Target: a putative diguanylate cyclase from Thermosipho.

Target sequence: MEYLLNLFNGNWVDEITRLPNKDFFENIYPLLKKSNTTFYLIYLDLKFESEEQSEINFVIARIASIIKHSVRIPKDFICRSSEKGFVIILHGVNEIIAKQISSRIKESLDYLLLNYGNKNIKIETDIKIEALGGAPSE

Starting minibinder: SAAYRMYQFIQTVLDGFLLTVIVIESMGDKEMAREFLSIVERFYAKYRDKMTEETREQFEDLMSRLRAVI

All structures and effects described here come from a predictive model, and none has been measured.

## Design 1: position 23

Changing valine 23 to phenylalanine, in the binder's first helix, is predicted to diminish binding sharply. Val23 sits against the target's Leu31, Leu32, Ser35 and Phe39. With phenylalanine, the binder adopts a different pose, and the ring meets target Ile28, Leu32, Phe77 and Ile89. The original site probably has too little room for it. The starting design remains the baseline.

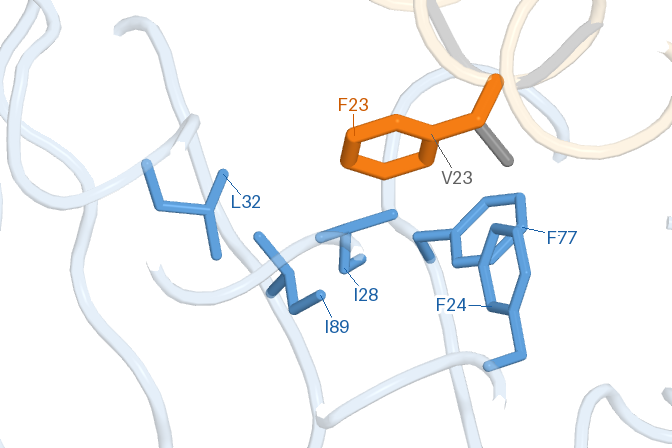
Valine 23 (gray) to phenylalanine (orange), with the old binder overlaid on the new pose and target Ile28, Leu32, Phe77 and Ile89 in blue. Here and below, any dashes link polar atoms that lie close in one sampled model; the discussion ignores those that don't recur across predictions.

## Design 2: position 23

With valine 23 to lysine, the design is far less likely to bind, by the model. No reliable placement emerges, so there are no new contacts to read. Valine's mostly hydrophobic surroundings would presumably offer a long, charged side chain little compensation for leaving water.

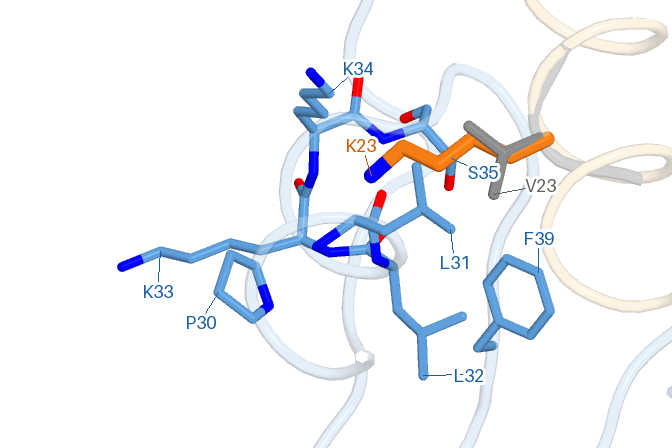
Valine 23 to lysine, overlaid on the earlier pose, with target Leu31, Leu32, Ser35 and Phe39.

## Design 3: position 17

Phenylalanine 17 to glycine, in the first helix, is expected to give a weaker binder. The ring only grazes target Phe8, and glycine makes no consistent contact. Elsewhere, binder Phe9 and Ile22 gain contacts, but the binder loses its hold on target Trp12 through Thr12, on Phe77 through Asp15 and on Leu32 through Val23. Glycine may loosen the helix, which could matter even where the side chain does little directly.

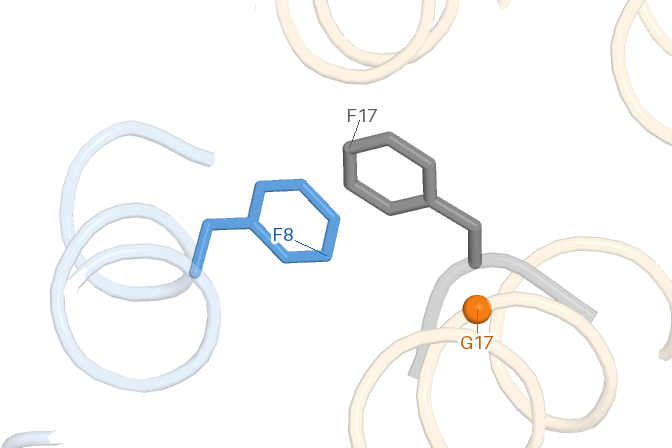
Phenylalanine 17 to glycine, with target Phe8.

## Design 4: position 36

In the binder's second helix, phenylalanine 36 to leucine is predicted to boost binding. Phe36 lies against target Met1 and Leu4, whereas Leu36 meets target Phe8. New contacts join binder Thr12, Ile22 and Met27 to target Leu19, Phe77 and Ser35, respectively, while binder Thr20 leaves target Leu31 and binder Phe43 leaves Phe8. The smaller hydrophobic side chain may let both helices settle more comfortably. This design becomes the baseline.

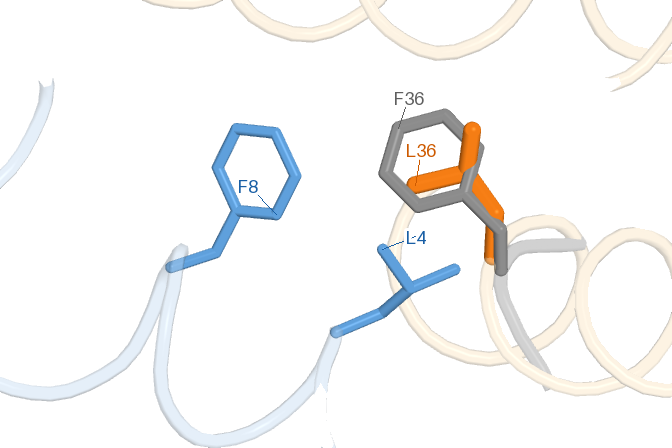
Phenylalanine 36 to leucine, with the old binder overlaid on the new pose beside target Leu4 and Phe8.

## Design 5: position 18

The model rates leucine 18 to phenylalanine, in the first helix, as less likely to bind than the baseline. Leu18 rests on target Phe77, but the new ring lies against target Lys75. Binder Ile22 also loses Phe77, and binder Thr12 and Val23 lose target Leu19 and Leu32, respectively. The extra bulk seems to disturb hydrophobic packing along the helix, and Leu18 stays.

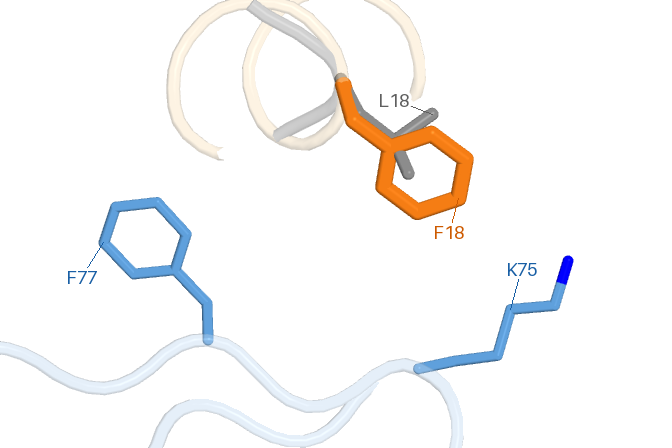
Leucine 18 to phenylalanine, with target Lys75 and Phe77.

## Design 6: position 22

A much weaker binder is expected from isoleucine 22 to glutamate, one turn further along the helix. Ile22 touches target Phe39, Phe77 and His91, and glutamate keeps only His91. Binder Ser26 gains a hydrogen bond to target Ser35, and binder Met32 reaches target Leu31. These gains apparently cannot offset trading a hydrophobic fit against the phenylalanines for a charged group.

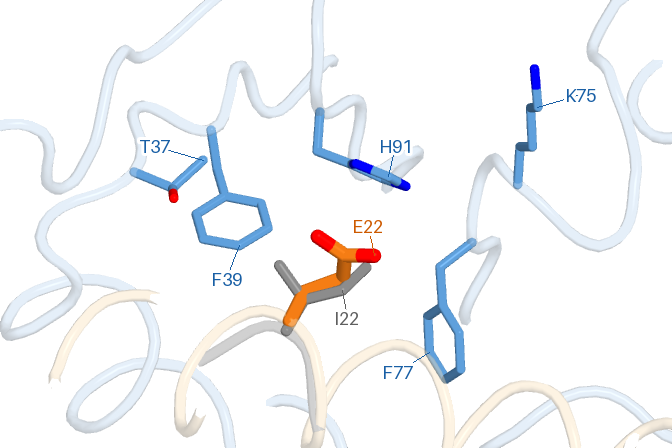
Isoleucine 22 to glutamate, with target Phe39, Phe77 and His91.

## Design 7: position 19

Leucine 19 to histidine is predicted to diminish binding greatly. From the first helix, binder Leu19 reaches into a hydrophobic patch formed by target Ile28, Leu32, Phe39, Phe77 and Ile89. The histidine design cannot be placed with confidence. A likely reason is that its polar ring needs hydrogen-bond partners that these side chains cannot supply.

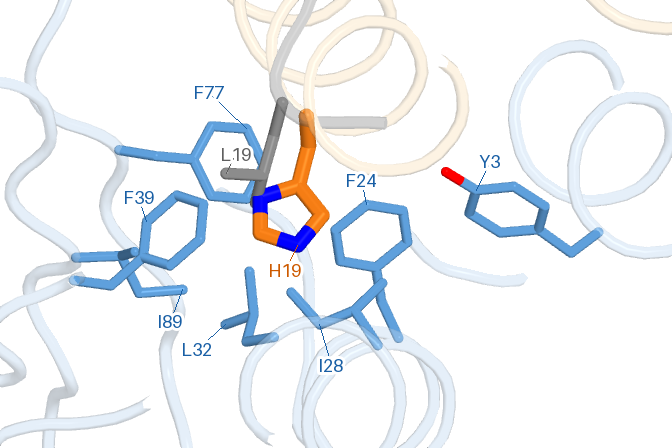
Leucine 19 to histidine, with target Ile28, Leu32, Phe39, Phe77 and Ile89.

## Design 8: position 22

By the model, isoleucine 22 to tryptophan makes the design far less likely to bind. Tryptophan retains target Phe39 and His91 but loses Phe77, as does binder Leu18, and binder Thr12 separates from target Leu19. On the second helix, Met32 gains target Leu31 and Glu35 hydrogen-bonds to the backbone of target Tyr3. Together with the glutamate result, this suggests that position 22 needs a compact side chain as well as a hydrophobic one.

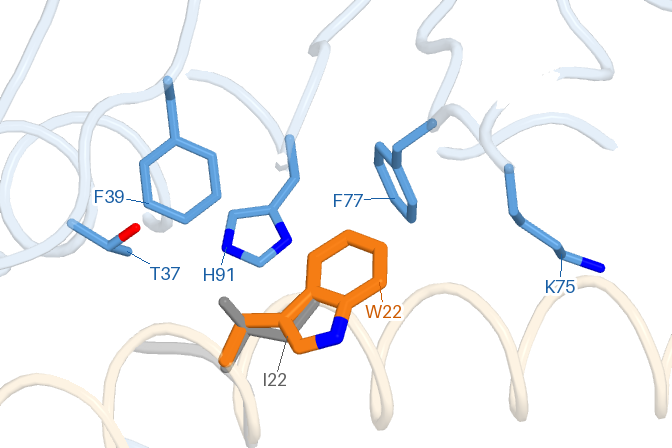
Isoleucine 22 to tryptophan, with target Phe39, Phe77 and His91.

## Design 9: position 35

Glutamate 35 to leucine, in the second helix, is expected to make a weaker binder. Glu35 lies near the like charge of target Glu2, but it packs against that residue and Leu4 and hydrogen-bonds to the target backbone at Leu4 and Leu5. Leucine touches target Met1 and Leu4, and its side chain cannot form those bonds. Among other shifts, binder Val23 and Met27 lose target Ser35. The hydrogen bonds to the backbone appear to be worth more than relief from the repulsion.

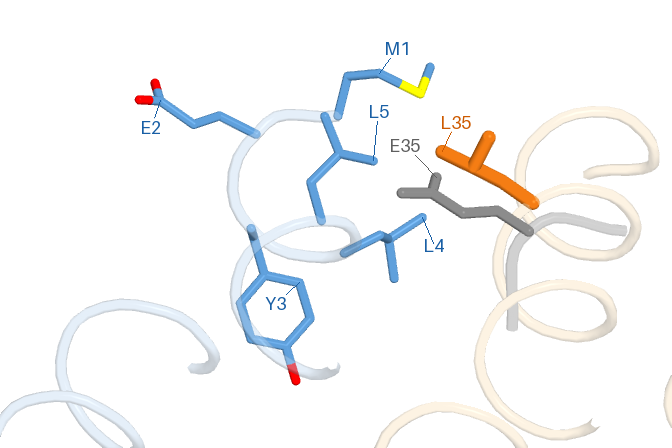
Glutamate 35 to leucine, with target Met1, Glu2, Leu4 and Leu5.

## Design 10: position 32

Also in the second helix, methionine 32 to valine is predicted to diminish binding. Met32 contacts target Leu4, while valine contacts target Met1. Binder Ile39 gains target Phe8, but binder Leu19 and Val23 both lose target Leu32, and Val23 also loses Ser35. The shorter, branched side chain may shift how the binder sits, at the first helix's expense.

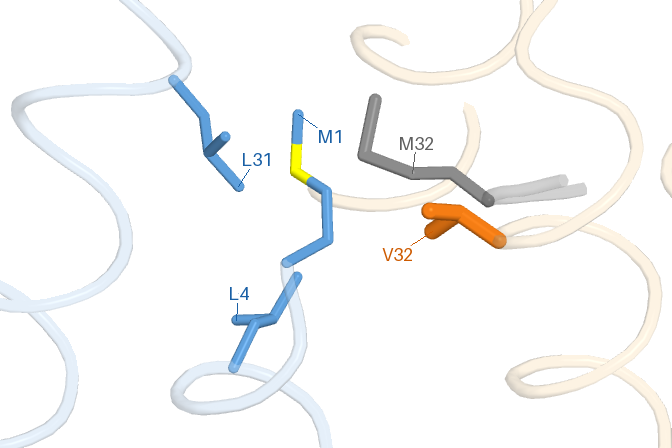
Methionine 32 to valine, with target Met1, Leu4 and Leu31.

## Design 11: position 26

Serine 26 to leucine, late in the first helix, leaves the design much less likely to bind, by the model. Ser26 nestles against Asn36 and Thr37 in a target loop, with hydrogen bonds to Asn36 that involve the backbone of each chain. The leucine design has no dependable pose. Losing the hydroxyl and crowding the loop are both plausible causes.

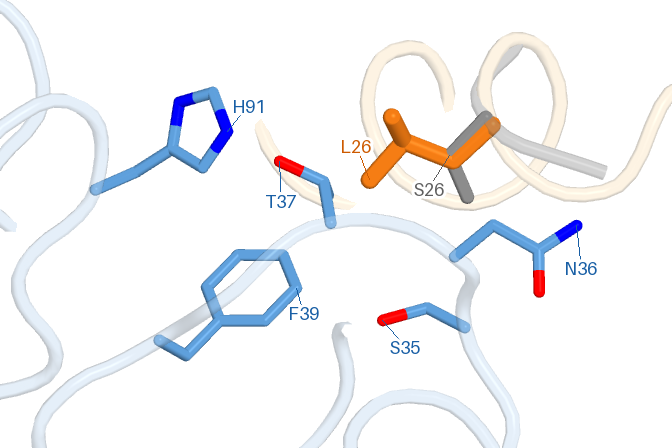
Serine 26 to leucine, overlaid on the earlier pose, with target Ser35, Asn36 and Thr37.

## Design 12: position 16

Glycine 16 to methionine, midway along the first helix, is expected to yield a stronger binder. Glycine scarcely reaches target Phe8 and Phe24, whereas methionine packs against both and against Pro20. Binder Met32 gains target Met1 and binder Ile39 gains Phe8, although binder Val13 and Asp15 lose target Trp12 and Phe77, respectively. The flexible side chain probably fills a hydrophobic gap, and it may also steady the helix. This design, which retains Leu36, becomes the baseline.

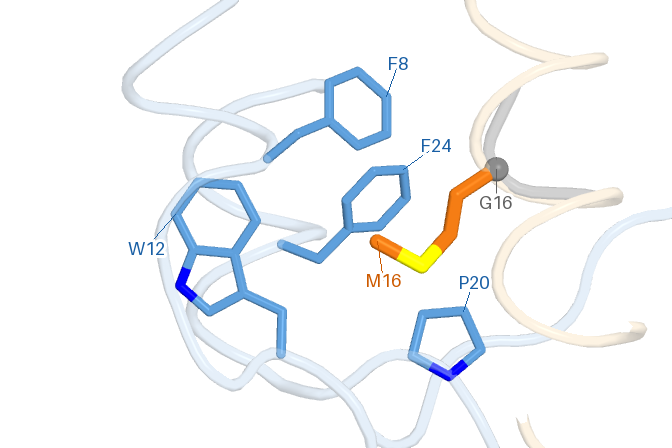
Glycine 16 to methionine, with target Phe8, Trp12, Pro20 and Phe24.

## Design 13: position 16

Taking methionine 16 to tryptophan is predicted to diminish binding markedly. Tryptophan keeps target Phe8, Pro20 and Phe24 and extends to Phe77, Cys79 and Ile89. However, binder Phe9 and Thr12 lose target Val13, and Thr12, though it gains target Trp12, gives up its hydrogen bond to the backbone of target Arg18. The large ring may win its extra contacts by levering the earlier part of the helix out of place.

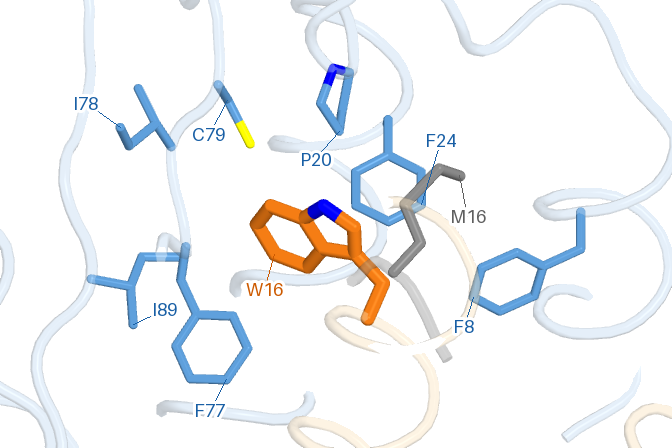
Methionine 16 to tryptophan, with target Phe8, Pro20, Phe24, Phe77, Cys79 and Ile89.

## Design 14: position 19

With leucine 19 to asparagine, the design is expected to be a far weaker binder. In the baseline, this leucine is surrounded by target Phe24, Ile28, Leu32, Phe39, Phe77 and Ile89. The model finds no convincing arrangement after the substitution. As with histidine, a polar group seems poorly suited to this patch.

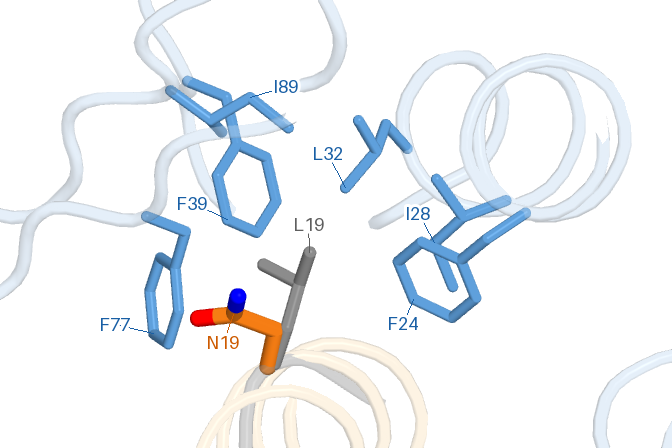
Leucine 19 to asparagine, overlaid on the earlier pose, with target Phe24, Ile28, Leu32, Phe39, Phe77 and Ile89.

## Design 15: position 16

The model finds methionine 16 to isoleucine less likely to bind. Isoleucine keeps target Pro20 and Phe24 but exchanges Phe8 for Trp12. Further along, binder Leu19 and Val23 lose target Leu32, and Val23 also loses Ser35. Shape seems to matter at position 16: glycine offers too little, tryptophan too much, and branched isoleucine lacks methionine's flexible reach.

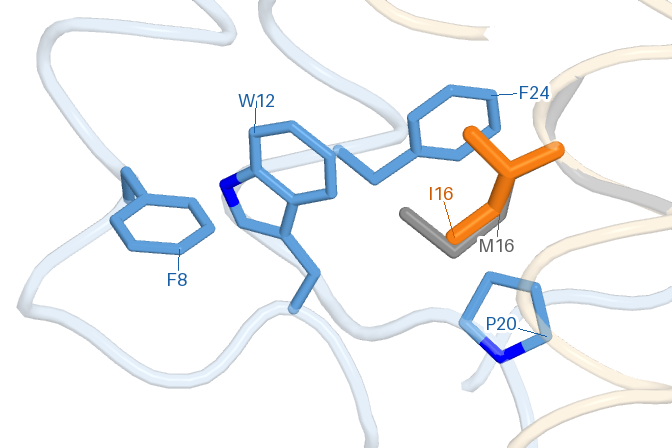
Methionine 16 to isoleucine, with target Phe8, Trp12, Pro20 and Phe24.

## Design 16: position 26

Serine 26 to asparagine is predicted to diminish binding. The residue's backbone still hydrogen-bonds to target Asn36, and a new bond forms to target Thr37, but the packing against Asn36 and the bond to its backbone disappear. Binder Val23 also loses target Leu32 and Ser35, while binder Thr20 gains target Ile28. Since leucine fares poorly too, serine's small size probably matters alongside its polarity. Ser26 is kept.

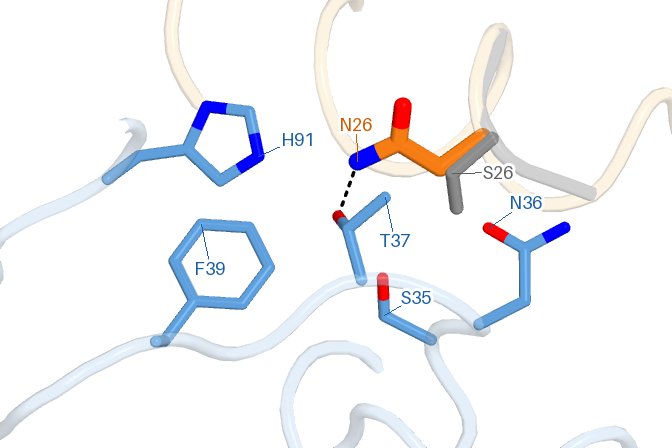
Serine 26 to asparagine, with target Ser35, Asn36 and Thr37.

## Final design and interface preferences

Design 12 is the best overall, combining phenylalanine 36 to leucine with glycine 16 to methionine. It is expected to be a much stronger binder than the starting design, and its interface is predicted with confidence.

Final sequence: SAAYRMYQFIQTVLDMFLLTVIVIESMGDKEMARELLSIVERFYAKYRDKMTEETREQFEDLMSRLRAVI

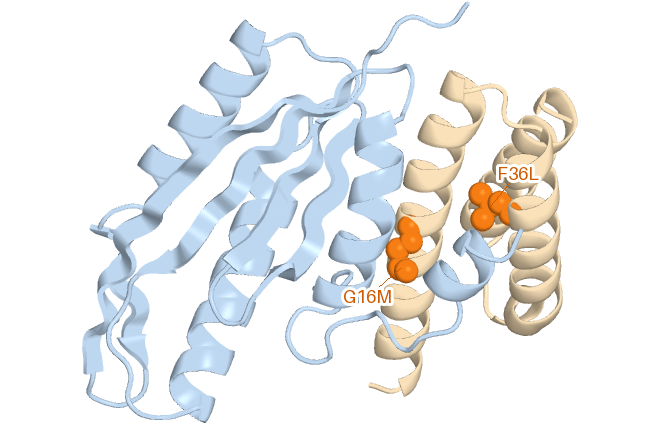
The final complex, with the target in pale blue, the binder in pale orange and the substituted Met16 and Leu36 side chains as orange spheres.

The predictions favor a first helix that lays moderately sized hydrophobic side chains against the target's aromatic-rich surface. Binder Met16 supplies flexible reach toward target Phe8, Pro20 and Phe24. Binder Leu19 occupies the central hydrophobic patch, flanked by Leu18 and Ile22 on target Phe77 and by Val23 on target Leu31, Leu32 and Phe39. On the second helix, methionine is preferred to valine at 32 and leucine to phenylalanine at 36, where they meet target Met1, Leu4 and Phe8.

At the edges, the model favors polar residues that bond to the target's backbone: a small serine at 26 for Asn36, and glutamate at 35 for Leu4 and Leu5. Binder Thr12 does likewise at target Arg18, though no substitution tests it.

The predictions argue against polar or charged residues at binder positions 19, 22 and 23, bulky aromatic rings at 16, 18, 22 and 23, larger side chains at 26, and glycine at 16 or 17. They favor filling the available space while preserving the contacts along the rest of the helix.